Editing a minibinder against a Shewanella NIPSNAP domain protein

The target is a NIPSNAP domain-containing protein from Shewanella.

Target sequence: MNVTCHVKYIINPDMIEEFEHYAQLWIPLVEKFGGQHHGYFLPSEGANDIALALFSFPSLADYETYRNESANDADCLAAFDYAKKHKFILRYERNFMRPILN

Starting binder, 87 residues: GGFSDVGDAAILALFNENRDDIEEKFGDDLDEDEIEELAEELVEELEENIDLSDSDKAFAARQFVNVLDRADDKDDLFDLVEAALMQ

Here is the predicted structure of the unmutated complex.
Amino acid sequence: MNVTCHVKYIINPDMIEEFEHYAQLWIPLVEKFGGQHHGYFLPSEGANDIALALFSFPSLADYETYRNESANDADCLAAFDYAKKHKFILRYERNFMRPILN
Amino acid sequence: GGFSDVGDAAILALFNENRDDIEEKFGDDLDEDEIEELAEELVEELEENIDLSDSDKAFAARQFVNVLDRADDKDDLFDLVEAALMQ
Repeated sequence: MNVTCHVKYIINPDMIEEFEHYAQLWIPLVEKFGGQHHGYFLPSEGANDIALALFSFPSLADYETYRNESANDADCLAAFDYAKKHKFILRYERNFMRPILN
Repeated sequence: GGFSDVGDAAILALFNENRDDIEEKFGDDLDEDEIEELAEELVEELEENIDLSDSDKAFAARQFVNVLDRADDKDDLFDLVEAALMQ
């Protein structure tokens, strides 16, 4: 895995359970399309509204293939509908990073 | 810049390929300039929060077409496309 997608979310702190459900949907969906999910990281102590997601692909080309294939996938569409309905994500930032994992 | 990059061209190509479905959804005949204006509105709404790459634009256009029938109106459609981008 040569690229890691880092997503920082600012979430509605009253809707942590909804974000948790969203995370549970996406872990296996990213893996369905060839990604390695490293997990979601939710508020515990400190700030109450920051969450992180980290997942990796062999290349940016493989990430692009995942995005194109997920666009029509019924399970991904349902997960997109869930996020649209509940609106628990207030802001997001995506960065692609080079992993160093031991 | 304006609709001159690879990502913008991908949006226009998909919108033109699916013009009949888009027209049916909005209840109007849409000429070439109106299709371009719709694509510009989509990009403008989505770029309120992040800068869109060419890949993001291609994904957004695909999602727009894929979820067209699921959305209640234009605002709902844009929200659904944005929800897909947030992943």

All structures and effects on binding described here are computed, not measured.

The starting binder serves as the template, and the first edit is alanine 84 to valine. This helix 4 residue rests against target Phe80. Predicted binding is about equal to the template's. Valine touches the same ring, so its extra carbons seem to add little, and alanine stays.

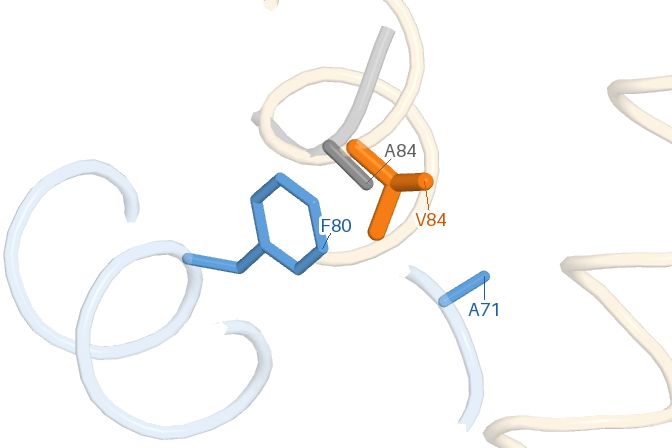
Alanine 84 to valine near target Ala71 and Phe80, with the old side chain in gray, the new one in orange and target residues in blue. Throughout, dashed lines are the polar contacts of just the one model drawn; the text counts only contacts that most of the models share.

In helix 3, the binder's Arg70 lies against target Leu77 and forms a salt bridge with target Asp81. The arginine 70 to glutamate variant is predicted to bind no differently. Glutamate gives up the bridge and only grazes Leu77, so the bridge may be dispensable, or offset by new target contacts from binder Arg62 and Leu85. The template is unchanged.

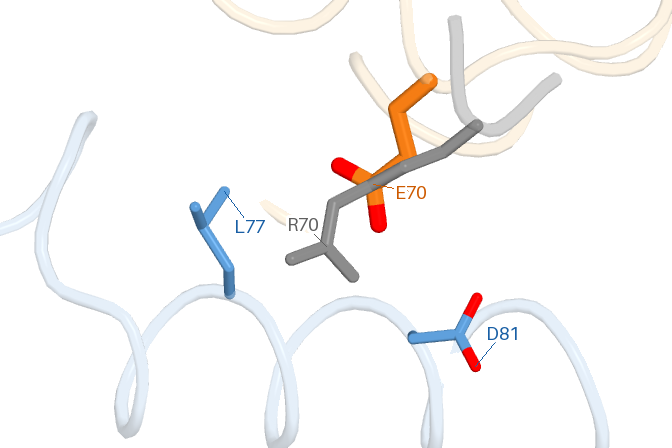
Arginine 70 to glutamate, with target Leu77 and Asp81.

Next comes methionine 86 to phenylalanine, at the end of helix 4. Methionine touches target Ile89 and Tyr92, and its backbone hydrogen-bonds to target Tyr9. The variant is a better predicted binder and becomes the template. Phenylalanine preserves these contacts and also reaches target Ala83, probably filling the site more fully.

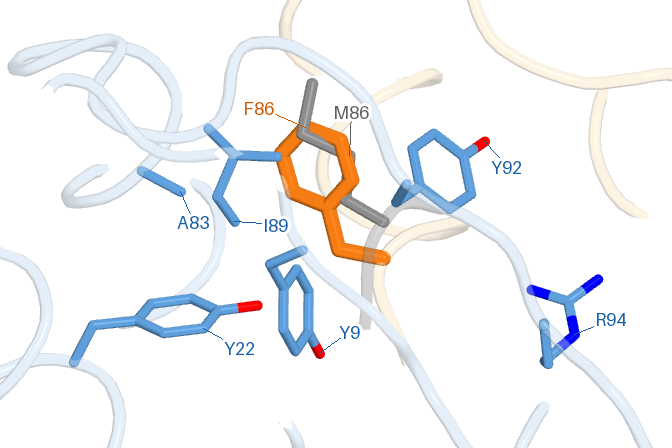
Methionine 86 to phenylalanine, with target residues including Tyr9, Ala83, Ile89 and Tyr92.

The binder's Phe59, in helix 3, leans on target Arg67. Modeling suggests that changing phenylalanine 59 to asparagine costs a great deal of affinity. No reliable bound arrangement emerges, so there are no new contacts to inspect. A small polar group plausibly cannot replace a broad ring lying against arginine.

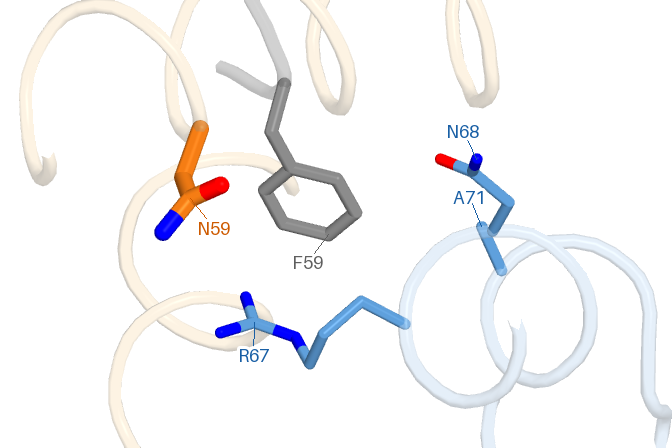
Phenylalanine 59 to asparagine, with target Arg67, Asn68 and Ala71.

Glutamine 87 to phenylalanine alters the binder's C-terminal residue, which hydrogen-bonds to target Tyr9, Tyr22 and Tyr40 and touches Trp26. Predicted binding worsens. The ring contacts target Tyr22, Trp26 and Phe55 and keeps a backbone bond to Tyr63, but cannot replace the amide's hydrogen bonds. Though aromatic, this pocket seems to prefer a partner for its tyrosine hydroxyls.

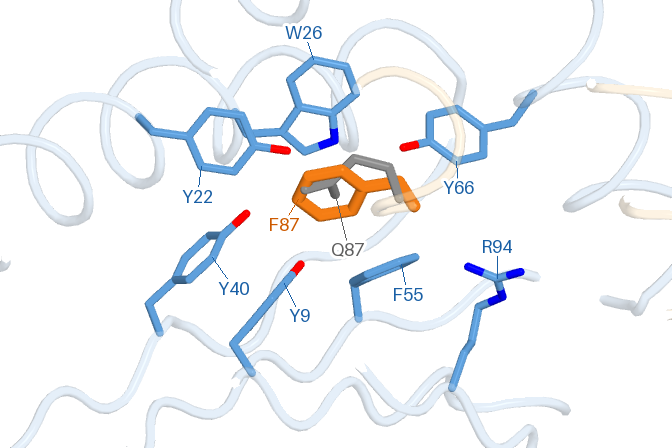
Glutamine 87 to phenylalanine, with target residues including Tyr9, Tyr22, Trp26, Tyr40 and Phe55.

Phenylalanine 86 to leucine replaces the ring that meets target Ala83, Ile89 and Tyr92. Computed affinity falls below the template's. Leucine retains Ile89 and Tyr92 but loses Ala83 and the backbone bond to target Tyr9, while several contacts elsewhere lapse. Hydrophobicity alone is apparently not enough here.

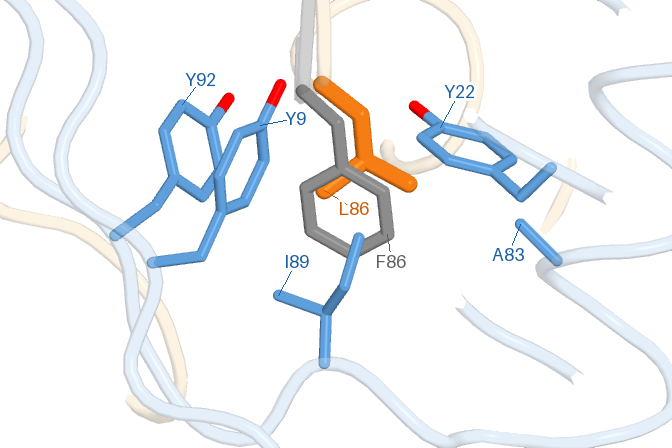
Phenylalanine 86 to leucine, with target Tyr9, Tyr22, Ala83, Ile89 and Tyr92.

Phenylalanine 59 to methionine puts a flexible chain in place of the ring beside target Arg67. The variant is predicted to bind more weakly. Methionine still touches Arg67, but binder Ser55 loses its hydrogen bonds to target Glu64 and Arg67, and binder Asp56 its salt bridge to Arg67. The ring may hold the arginine in position for these neighbors.

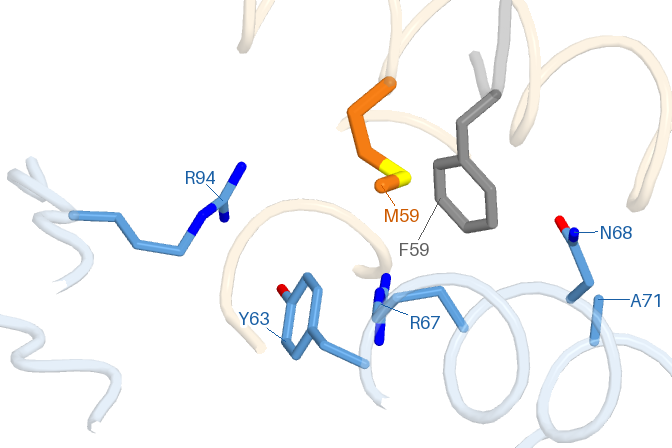
Phenylalanine 59 to methionine, with target residues including Arg67, Ala71 and Arg94.

In helix 4, the binder's Leu85 touches target Tyr92 and makes a backbone hydrogen bond to target Arg94. Leucine 85 to proline gives a much poorer predicted binder, and the model cannot place it on the target with confidence. Proline lacks a backbone NH and restricts the chain, so it probably distorts the end of this helix.

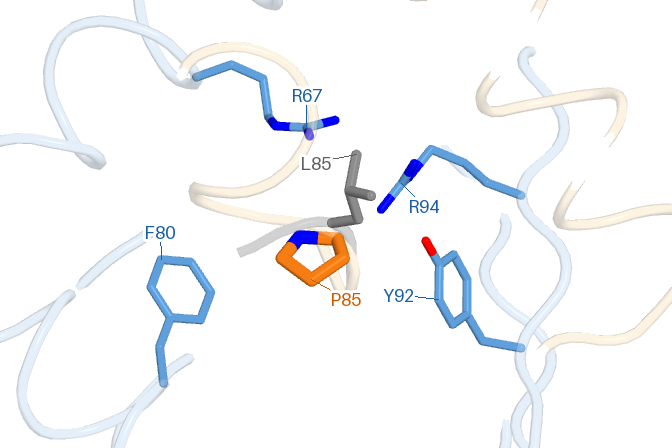
Leucine 85 to proline, with target Arg67, Phe80, Tyr92 and Arg94.

Phenylalanine 86 to arginine brings a charge to the site formed by target Ala83, Ile89 and Tyr92. In the model, the binder loses affinity. Arginine keeps the backbone bond to target Tyr9 and adds a hydrogen bond to the Ile89 backbone, but misses Ala83. Binder Gln87 also loses Tyr9, and binder Ser55 and Asp56 release target Arg67. A long, charged chain seems a poor fit.

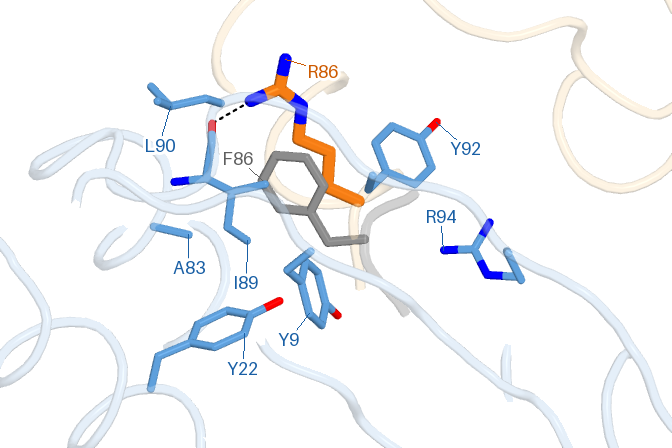
Phenylalanine 86 to arginine, with target residues including Tyr9, Ala83, Ile89 and Tyr92.

The next edit, arginine 62 to phenylalanine, removes a helix 3 side chain that hydrogen-bonds to target Asn68. Predicted binding declines. The ring settles against target Ala71, and binder Asn66 gains a bond to that residue's backbone, but these apparently do not repay the lost polar interaction.

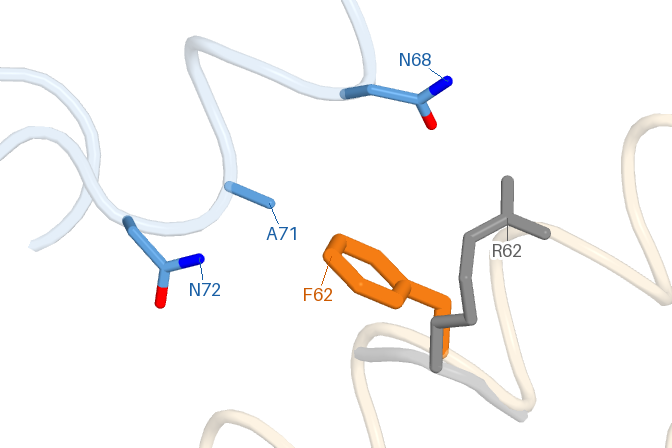
Arginine 62 to phenylalanine, with target Asn68, Ala71 and Asn72.

The binder's Asp56, also in helix 3, forms salt bridges with target Arg67 and Arg94. With aspartate 56 to asparagine, computed affinity drops far below the template's, and no dependable complex is found. Asparagine is nearly the same shape but neutral, which points to the negative charge as what the two arginines need.

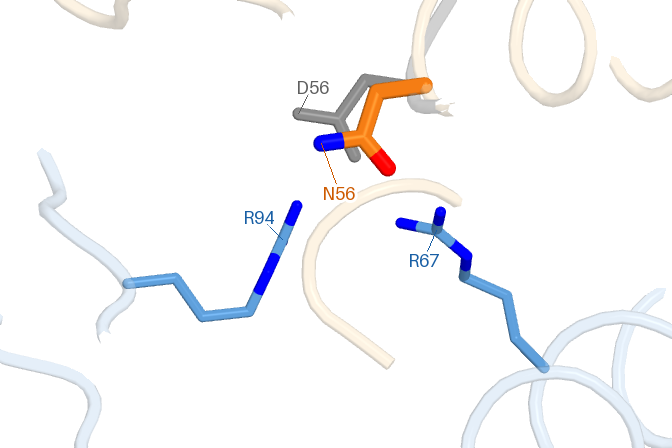
Aspartate 56 to asparagine, laid onto the template's pose, with target Arg67 and Arg94.

Glutamine 63 to phenylalanine changes a helix 3 residue that touches target Ala71 and hydrogen-bonds to its backbone. This variant is predicted to bind more strongly and becomes the template. The ring spans target Ala71, Leu77 and Phe80, a nonpolar patch that likely rewards burial more than a hydrogen bond. The gain comes even though binder Gln87 trades its bonds to target Tyr9, Tyr22 and Tyr40 for one to Tyr66.

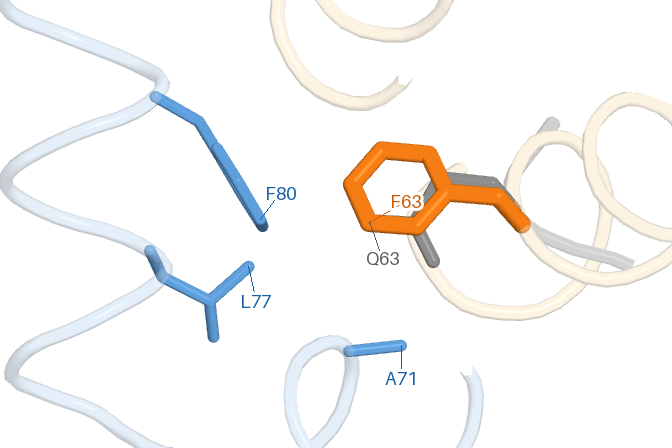
Glutamine 63 to phenylalanine, with target Ala71, Leu77 and Phe80.

Phenylalanine 86 to asparagine places a small amide where the ring contacts target Ala83, Ile89 and Tyr92. The variant is a far better predicted binder and takes over as the template. Asparagine keeps the backbone bond to target Tyr9, nestles against Tyr9 and Tyr92, and hydrogen-bonds to Tyr22. Binder Asn49 and Ile50 also gain contacts with target Tyr92 and Glu93, respectively. A well-placed bond to Tyr22, which methionine, phenylalanine, leucine and arginine all lack, may matter more than filling space.

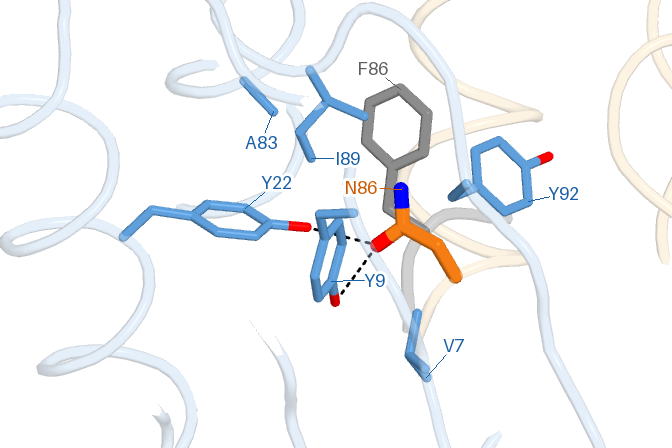
Phenylalanine 86 to asparagine, with target residues including Tyr9, Tyr22, Ile89 and Tyr92.

Aspartate 56 to glycine removes the side chain that bridges target Arg67 and Arg94. Modeling suggests a large loss of affinity. Glycine makes no lasting contact with the target, and the recent gains at binder Asn49 and Ile50 vanish. As with asparagine here, the missing charge is the likely cause, and glycine may also loosen the helix.

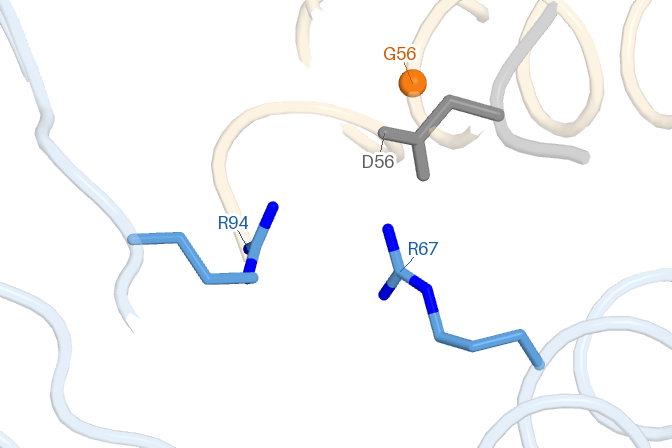
Aspartate 56 to glycine, with target Arg67 and Arg94.

In helix 4, the binder's Leu80 sits against target Phe80 and Lys84. Changing leucine 80 to arginine worsens predicted binding sharply. Arginine forms a salt bridge with target Asp81, but leaves Phe80 and brings its positive charge close to Lys84. Binder Asn49 and Ile50 again lose contacts. Repulsion and lost nonpolar packing probably outweigh the new bridge.

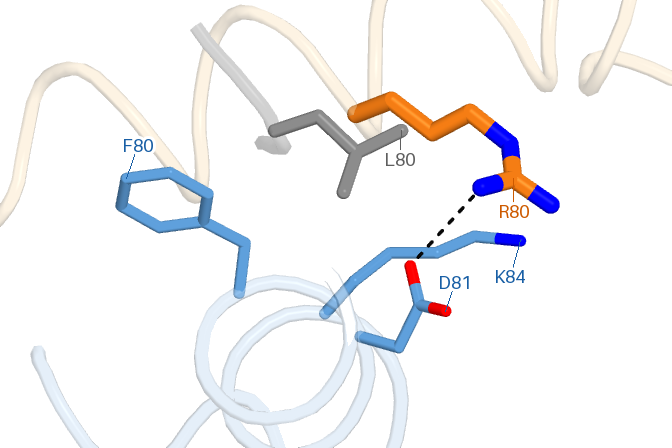
Leucine 80 to arginine, with target Phe80, Asp81 and Lys84.

Alanine 84 to methionine lengthens the small side chain facing target Phe80. Computed affinity is much lower than the template's. Methionine touches both Phe80 and target Arg67, so the contacts alone do not explain the loss. Since valine was tolerated in an earlier template, the space may simply be too tight for a long chain.

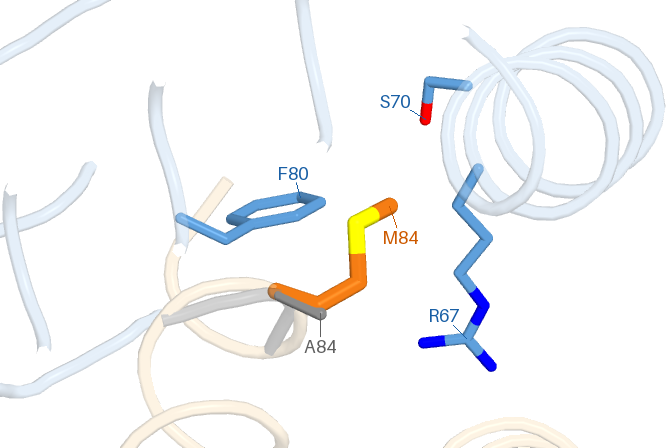
Alanine 84 to methionine, with target Arg67, Ser70 and Phe80.

Phenylalanine 59 to aspartate offers target Arg67 a negative charge in place of the ring that covers it. The variant is predicted to bind far more weakly, with no trustworthy placement on the target. Together with the asparagine and methionine variants, this suggests that the position needs a broad, flat surface more than an opposite charge.

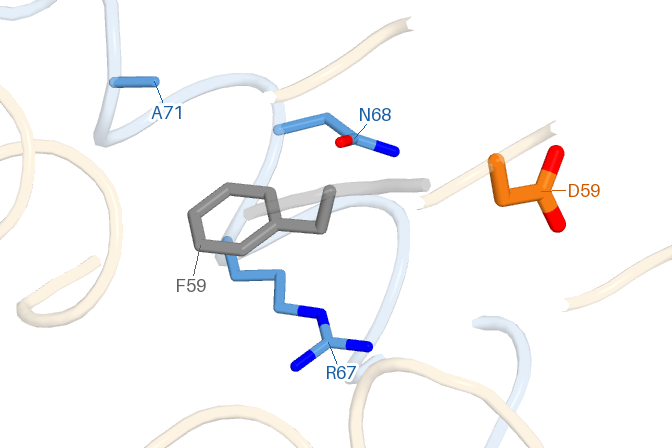
Phenylalanine 59 to aspartate, laid onto the template's pose, with target Arg67, Asn68 and Ala71.

The best design overall carries glutamine 63 to phenylalanine and methionine 86 to asparagine, the latter reached by way of phenylalanine. It is predicted to bind far better than the starting binder. In its confidently modeled interface, binder Gln87 again hydrogen-bonds to target Tyr9, Tyr22 and Tyr40.

Final binder: GGFSDVGDAAILALFNENRDDIEEKFGDDLDEDEIEELAEELVEELEENIDLSDSDKAFAARFFVNVLDRADDKDDLFDLVEAALNQ

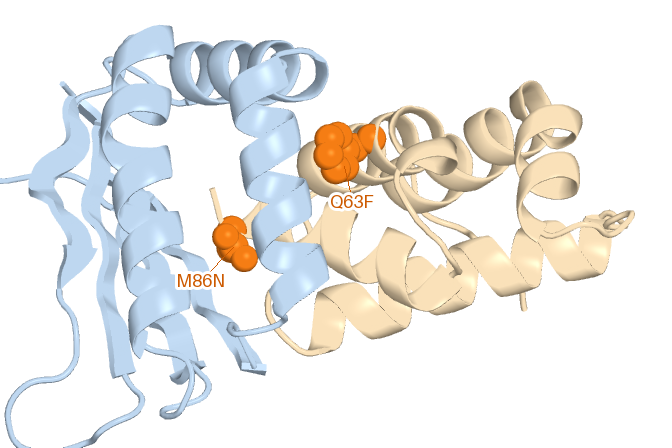
The whole final complex, with the target in pale blue, the binder in pale orange and side chains that differ from the start as orange spheres.

Against this target, the predictions favor a binder that covers the nonpolar patch of Ala71, Leu77 and Phe80, using phenylalanine at binder position 63, leucine at 80 and a small residue at 84. Target Arg67 and Arg94 call for a negative charge at binder position 56, with an aromatic ring at 59 against Arg67. The target's cluster of Tyr9, Tyr22 and Tyr40 is best served by amides, asparagine at binder position 86 and glutamine at 87. Binder Arg62 is worth keeping for its bond to target Asn68, whereas binder position 70 tolerates a charge reversal.

The predictions argue against removing the charge at binder position 56 or the ring at 59, and against arginine at 80, a long chain at 84, proline at 85, or trading the hydrogen bonds at 62, 86 and 87 for hydrophobic bulk.